The target is an HTH marR-type domain-containing protein from an Acidobacteriota bacterium.

Target sequence: MPDHERDLVSGVIQLANLLTRRLAPIFERAKVTPQQWSILAALEDSESSMTLAGLARKLMVSKQNMTGMIARLEQLGLAERNEDPKDLRSSRVQLTRRGRALVEKLRPLYEDWCGKLGHDVPEREIAALTRTVDRLISELEQG

Starting nanobody, numbered sequentially along its chain: QVQLVESGGGLVQPGRSLRLSCAASGYEVGFSYNAWYRQAPGKQRELVASITRFGSLEYADSVKGRFTISRDNGKNTVYLQMNSLKPEDTAVYYCNVGVDKYWGQGTQVTVSS

Here is the predicted structure of the unmutated complex.
């Protein structure tokens, strides 16, 4: 008996792996991974800094993994951490000027790539899939 | 428990503005699907405006350019700014969070002379 839910789980995992591999060339000269790009894009959309915990939650990665990715972005001069002098346990992350400039340069390339990905798939099917993915994410967040 | 409390509805004259609010507790609106739907008497509930988990906005054609969905993550609240209101906008407006998952009780908007 076919199990469409099992097929979906396997397919999503395979698709995510392929997307990561096929997006990597867009960001290669900037020396960032597609996951690090997601961090930079999230920070550009913010008027202010975000905490490490908030970024980890938004991007659905462990806090340990987020810490490593931020450290790499700091080494590249693209992001920086700021502390509240009264609460040294709190760290907020924001883009540097170089980081903001990089995001502005790369975002059109990323968006163009995304548009080409769906070229042979009807737009209504992409929209329905996006809604289903959102629903599944919401269910998994609640346990 | 997840609770959604809508407010800001009322009776207004055509051409005026209202701002609806949907205050959420027990669920973060900032990283989820948020939407406003409406239902006029005798009609099916229809999507008015939404913002996806990924940031994409959608508006019904009948409200495009007049209504704006937004959210304030610090207050965990979703808004619908409704400008240039018309009698056709008369309906009960419902907040939805989590793609059809959680719904508010509805707030009445009536646009008439």
């Amino acid at each position: 008996m076919p199990d469409h839910e099992r097929d979906l789980v396997s397919g999503v995992i395979q698709l995510a792996n392929l997307l990561t591999r096929r997006l990597a060339p867009i960001f290669e000269r900037a020396k960032v991974t597609p996951q690090q790009w997601s961090i930079l894009a999230a920070l550009e959309d913010s008027e202010s800094s975000m905490t490490l915990a908030g970024l980890a939650r938004k991007l659905m990665v462990s806090k340990q993994n987020m810490t490593g990715m931020i450290a790499r972005l700091e080494q590249l001069g693209l992001a920086e951490r700021n502390e509240d002098p009264k609460d040294l346990r709190s760290s907020r992350v924001q883009l540097t000027r170089r980081g903001r400039a990089l995001v502005e340069k790369l975002r059109p390339l990323y968006e163009d790539w995304c548009g080409k990905l769906g070229h042979d798939v009807p737009e209504r099917e992409i929209a329905a899939l996006t809604r289903t993915v959102d629903r599944l994410i919401s269910e998994l967040e609640q346990g | 428990q997840v609770q959604l409390v809508e407010s800001g509805g009322g009776l207004v004259q055509p051409g005026r503005s209202l701002r609806l609010s949907c205050a959420a507790s027990g669920y973060e609106v900032g990283f989820s699907y948020n939407a406003w739907y409406r239902q006029a008497p005798g009609k099916q509930r229809e999507l008015v405006a939404s913002i996806t988990r990924f940031g994409s906005l959608e508006y019904a054609d009948s409200v495009k350019g007049r209504f704006t969905i937004s959210r304030d993550n610090g207050k965990n609240t979703v808004y619908l700014q409704m400008n240039s209101l018309k009698p056709e906008d008369t309906a009960v407006y419902y907040c939805n969070v989590g793609v059809d998952k959680y719904w508010g009780q509805g707030t009445q908007v009536t646009v008439s002379s």

All structures and binding outcomes here are computed predictions, with nothing measured in the lab.

Should G55S and D100E be avoided? The binder's G55, in CDR2, has no lasting contact with the target, while D100, in CDR3, forms a salt bridge with target R135. Not necessarily; predicted binding is about the same. S55 grazes target D45 and E100 loses the bridge, which suggests that this charge pair is dispensable. Neither change is kept.

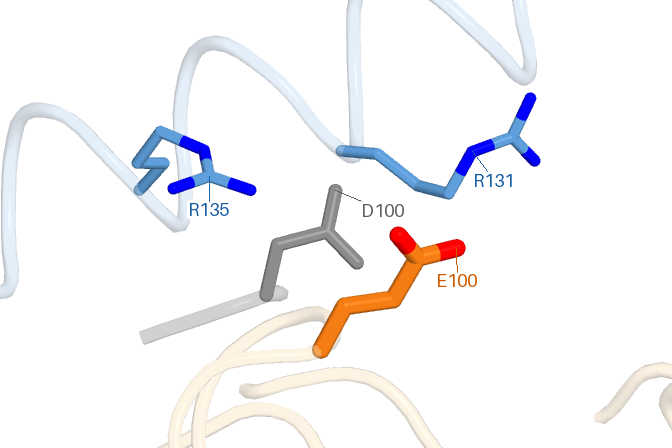
D100E near target R131 and R135, with the old side chain gray, the new one orange and target residues blue. Dashes in these pictures mark polar contacts in a single prediction; the description keeps to bonds found in a majority of the models.

Is predicted binding lower or higher after D100E alone, which lengthens the acid paired with target R135? Neither; it is essentially the same. This time E100 holds the salt bridge, so either acid can apparently serve. The starting design stays.

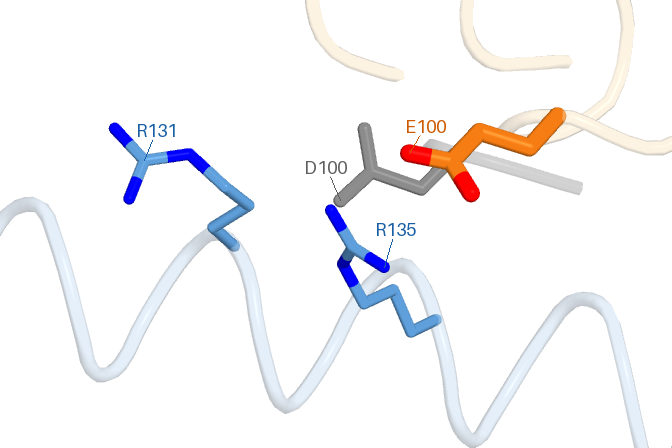
D100E beside target R131 and R135.

Would T52F make the binder better? In CDR2, T52 only brushes target D134. Probably, yes; predicted binding improves. F52 lies against A127, T130 and R131 on a target helix, while the binder's Y33 settles against R131 and its F54 leaves T130. The broad ring likely covers nonpolar surface that threonine cannot reach, including the arginine's hydrocarbon stem. This mutant becomes the best design so far.

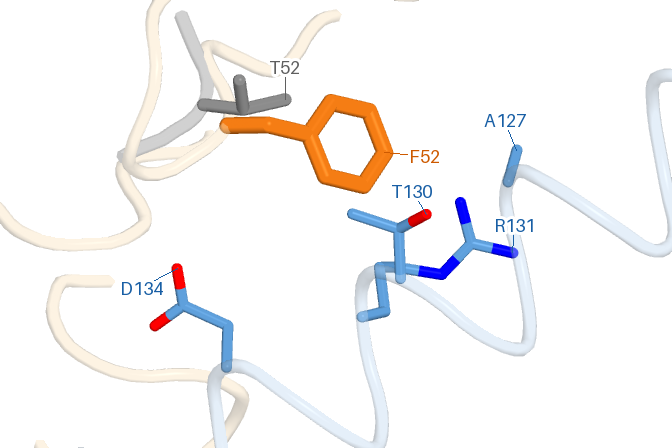
T52F with target A127, T130, R131 and D134.

Do R53L and G98N together weaken or strengthen binding? In CDR2, R53 rests on target D134 and forms a salt bridge with E141; G98, in CDR3, has no regular partner. They strengthen it, the prediction says. L53 sits against target D134 and I137, with a backbone hydrogen bond to D134, and N98 lightly touches S138 and Q142. Leucine plausibly suits the hydrophobic I137, though neither change can be credited alone. Both are carried forward.

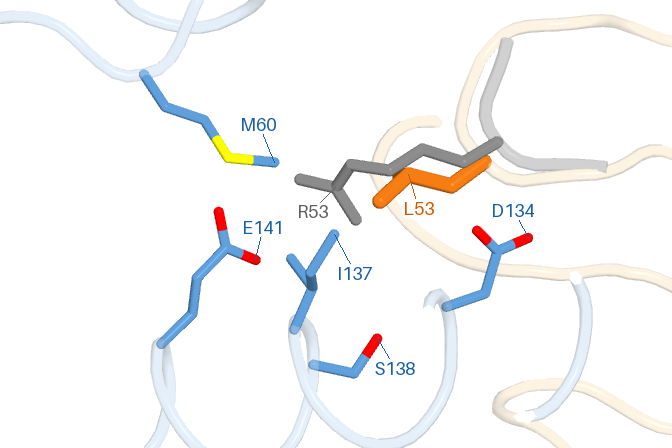
R53L among target M60, D134, I137, S138 and E141.

Is binding diminished in the mutant with N98D and Y102R? Both positions are in CDR3, where N98 skims target S138 and Q142, and Y102 skims Q142. Yes, predicted binding is greatly diminished. No reliable bound arrangement emerges, so there are no new contacts to interpret. Either new charge could be responsible, and both changes are dropped.

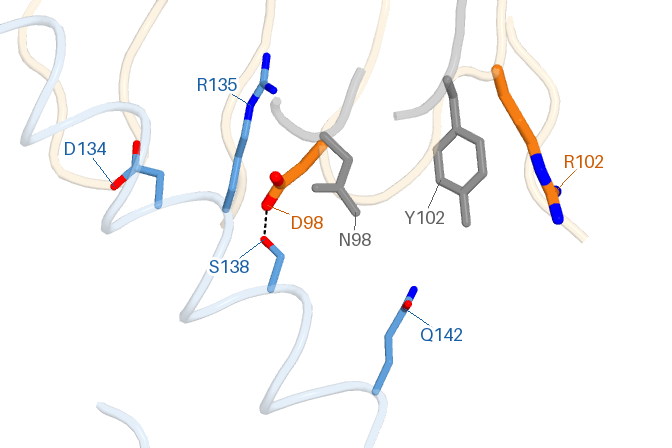
N98D and Y102R with target D134, R135, S138 and Q142.

Should Y33M and F52Y be avoided? Y33, in CDR1, leans on target R131, and F52 now covers target A127, T130, R131 and D134. Not necessarily; the pair is neutral in the prediction. M33 still leans on R131, and Y52 lies against T130 and R131, hydrogen-bonding to the latter. The binder's Y27, E28 and F31 gain contacts around target S138 and Q142, while its E58, D100 and K101 lose polar ones. These gains and losses may cancel. The best design so far stands.

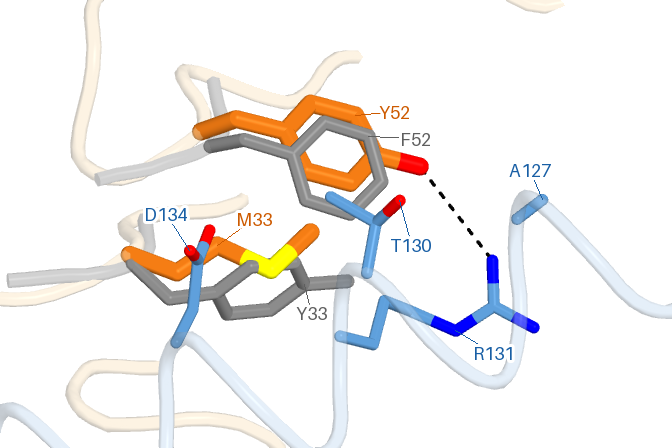
F52Y and Y33M with target A127, T130, R131 and D134.

Is binding lower or higher after Y27M and F52T? Y27, in CDR1, just reaches target S138 and Q142, while F52 spans the patch from target A127 to D134. Much lower, as modelled. The mutant cannot be placed on the target with confidence. Losing the ring at 52 is a plausible cause, but Y27M may share the blame, and neither is kept.

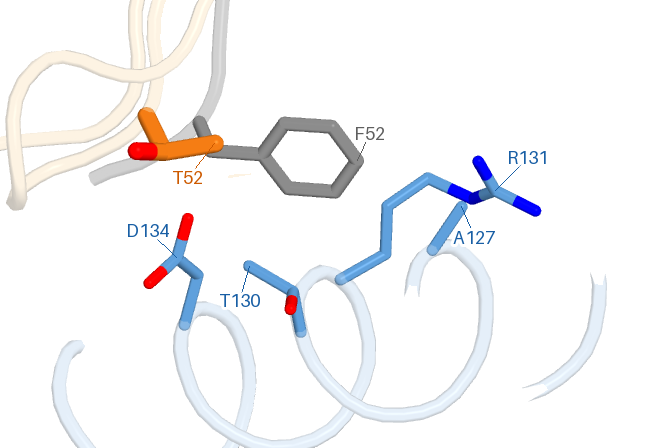
F52T with target A127, T130, R131 and D134.

Would F52T with L53R make the binder better? These restore the starting residues in place of the ring on the target's helix and the leucine against its D134 and I137. Probably not; predicted binding looks worse. T52 merely grazes target T130 and D134, although R53 forms salt bridges with D134 and E141 and a hydrogen bond with S138. The binder's F54 returns to T130, and its D100 loses R135. The added polar contacts apparently cannot replace the hydrophobic packing, so F52 and L53 stay.

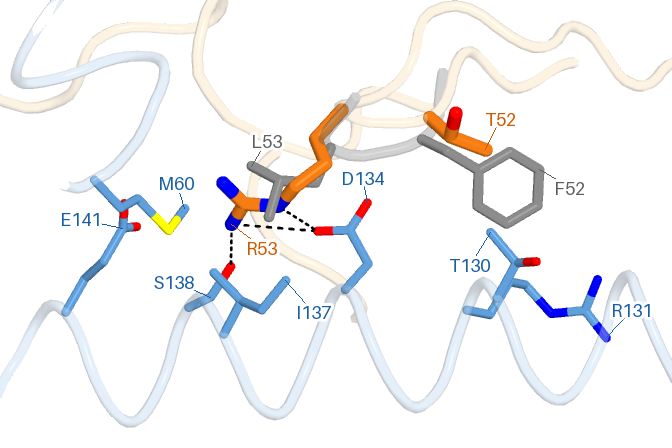
L53R and F52T with target M60, T130, R131, D134, I137, S138 and E141.

Does E58D weaken or strengthen binding? The binder's E58, in CDR2, forms a salt bridge with target R131. Neither; the prediction is steady. The shorter D58 pairs with target R124 instead, while R131 gains a hydrogen bond from binder Y37 and a salt bridge from D100. The charged partners here seem able to rearrange at little cost. The change is not adopted.

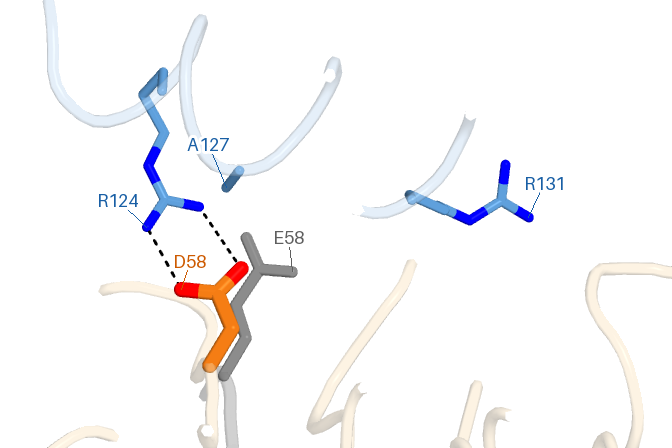
E58D near target R124, A127 and R131.

Is binding diminished in the F52K mutant, which replaces the ring resting on target A127, T130, R131 and D134? Yes, predicted binding falls sharply, and no dependable pose is found. Lysine lacks a flat packing face and would put a positive charge near R131, which may explain why it fares so poorly where even threonine allows docking. F52 remains.

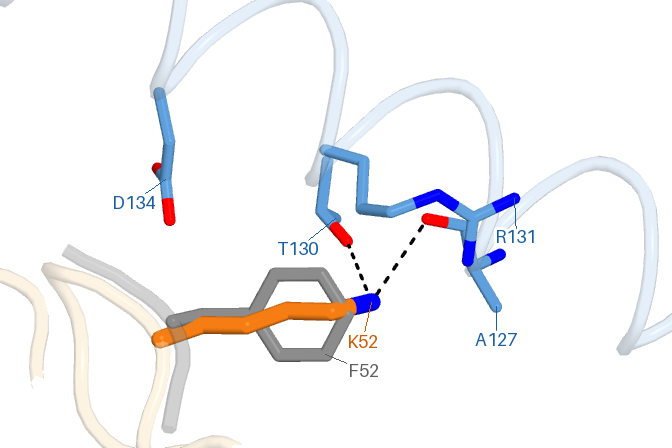
F52K with target A127, T130, R131 and D134.

Should N98D alone be avoided? N98 makes only light contact with target S138 and Q142. Yes, predicted binding drops steeply, again without a convincing pose. This change is therefore damaging enough without Y102R. Since neutral glycine and asparagine are both tolerated, the likely trouble is a negative charge near the target's acidic D134 and E139. N98 is retained.

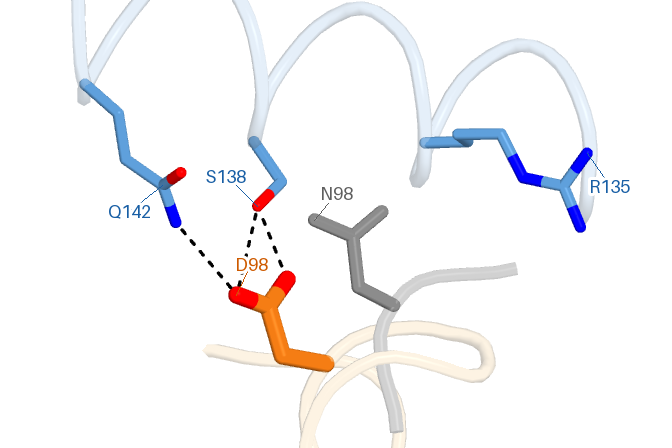
N98D near target R135, S138 and Q142.

Is binding lower or higher after F54K? In the best design so far, this CDR2 phenylalanine lies against target I137. Higher, according to the prediction. K54 only brushes target K58, a like charge, so its own contacts do not explain the gain. The benefit may be indirect: binder Y27 now rests on target Q142 and hydrogen-bonds to the G143 backbone, and the E28 backbone bonds to Q142. Meanwhile, binder D100 loses its bridge to R135 and K101 its hydrogen bond to Q142. F54K is carried forward.

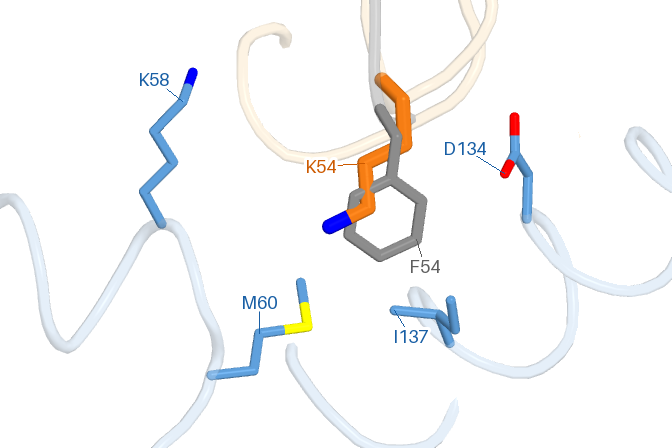
F54K with target K58, M60, D134 and I137.

Would Y27N make the binder better? Y27 now holds the end of the target chain at Q142 and G143. Probably not; modelled binding is weaker. N27 loses touch with the target and the binder shifts, breaking the backbone hydrogen bonds from its E28 and F31 to target Q142 and from F31 to S138. Binder F31 meets target K58 and D100 regains R135, but binder R71 comes close to the similarly charged K58. Tyrosine's size and reach probably help hold CDR1 in place, and Y27 stays.

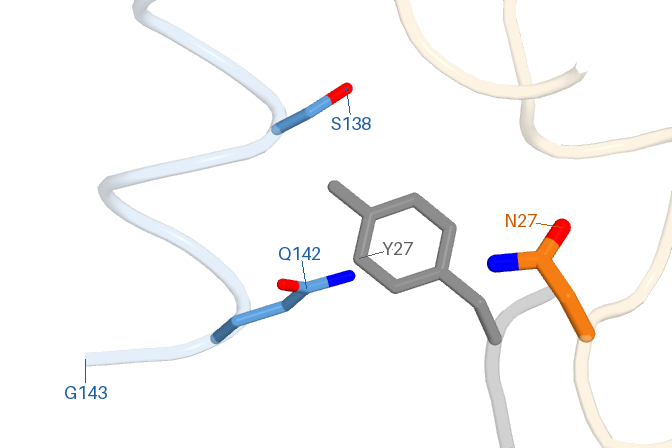
Y27N with target S138, Q142 and G143.

Do F31Y and L53N weaken or strengthen binding? F31, in CDR1, rests on target R57 and bonds through its backbone to S138 and Q142. L53 nestles against target M60, D134 and I137. The pair is predicted to weaken it. Y31 lies against R57 and K58 but lacks those backbone bonds. N53 keeps its packing and backbone bond with D134 but leaves M60 and I137, as might be expected of a polar side chain. Binder N98 gains a hydrogen bond to the target's G143 backbone. Either change could cause the decline, and both are discarded.

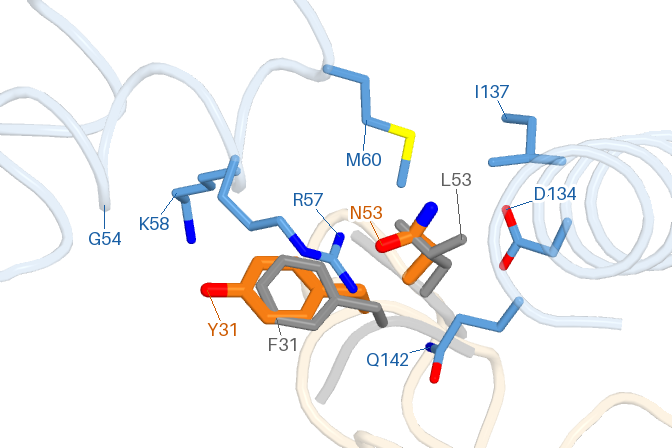
F31Y and L53N with target G54, R57, K58, M60, D134, I137 and Q142.

Is binding diminished in the S32L mutant? S32, in CDR1, makes only glancing contact with target S138. Yes, computed binding is far weaker. L32 touches S138 just as lightly, but binder Y27 loses its hold on Q142 and G143, and E28 its backbone bond to Q142. The bulkier leucine may displace the loop, so even a residue with little contact can matter. S32 is kept.

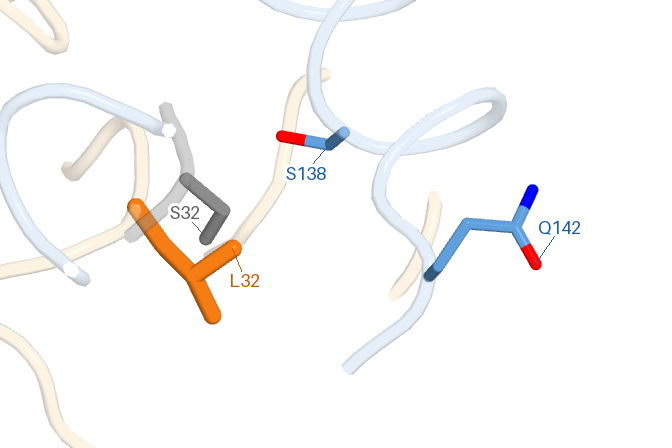
S32L near target S138 and Q142.

The best design overall carries T52F, R53L, F54K and G98N. It is predicted to bind far better than the starting nanobody, with a confidently modelled interface.

Final sequence: QVQLVESGGGLVQPGRSLRLSCAASGYEVGFSYNAWYRQAPGKQRELVASIFLKGSLEYADSVKGRFTISRDNGKNTVYLQMNSLKPEDTAVYYCNVNVDKYWGQGTQVTVSS

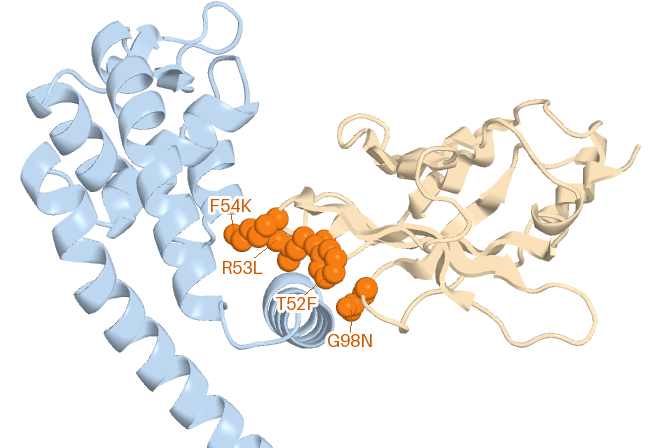
The final complex, with the target pale blue, the binder pale orange and side chains that differ from the start as orange spheres.

Against this target, the predictions favor an aromatic ring at binder position 52 to cover target A127, T130 and R131, and a hydrophobic leucine at 53 against M60, D134 and I137. They favor lysine over phenylalanine at 54, for reasons that remain uncertain. In CDR1, they favor Y27 at target Q142 and G143 and a small residue at 32, with E28 and F31 meeting R57 and bonding through their backbones to the end of the target's helix.

In CDR3, the predictions favor a neutral residue at 98, where asparagine finally hydrogen-bonds to target E139. Alongside it, V99 rests on target R131 and R135, and K101 forms a salt bridge with E139. The acids at binder positions 58 and 100 appear interchangeable between aspartate and glutamate. The predictions argue against lysine or threonine at 52, aspartate at 98, asparagine at 27, leucine at 32, and the combination of F31Y with L53N.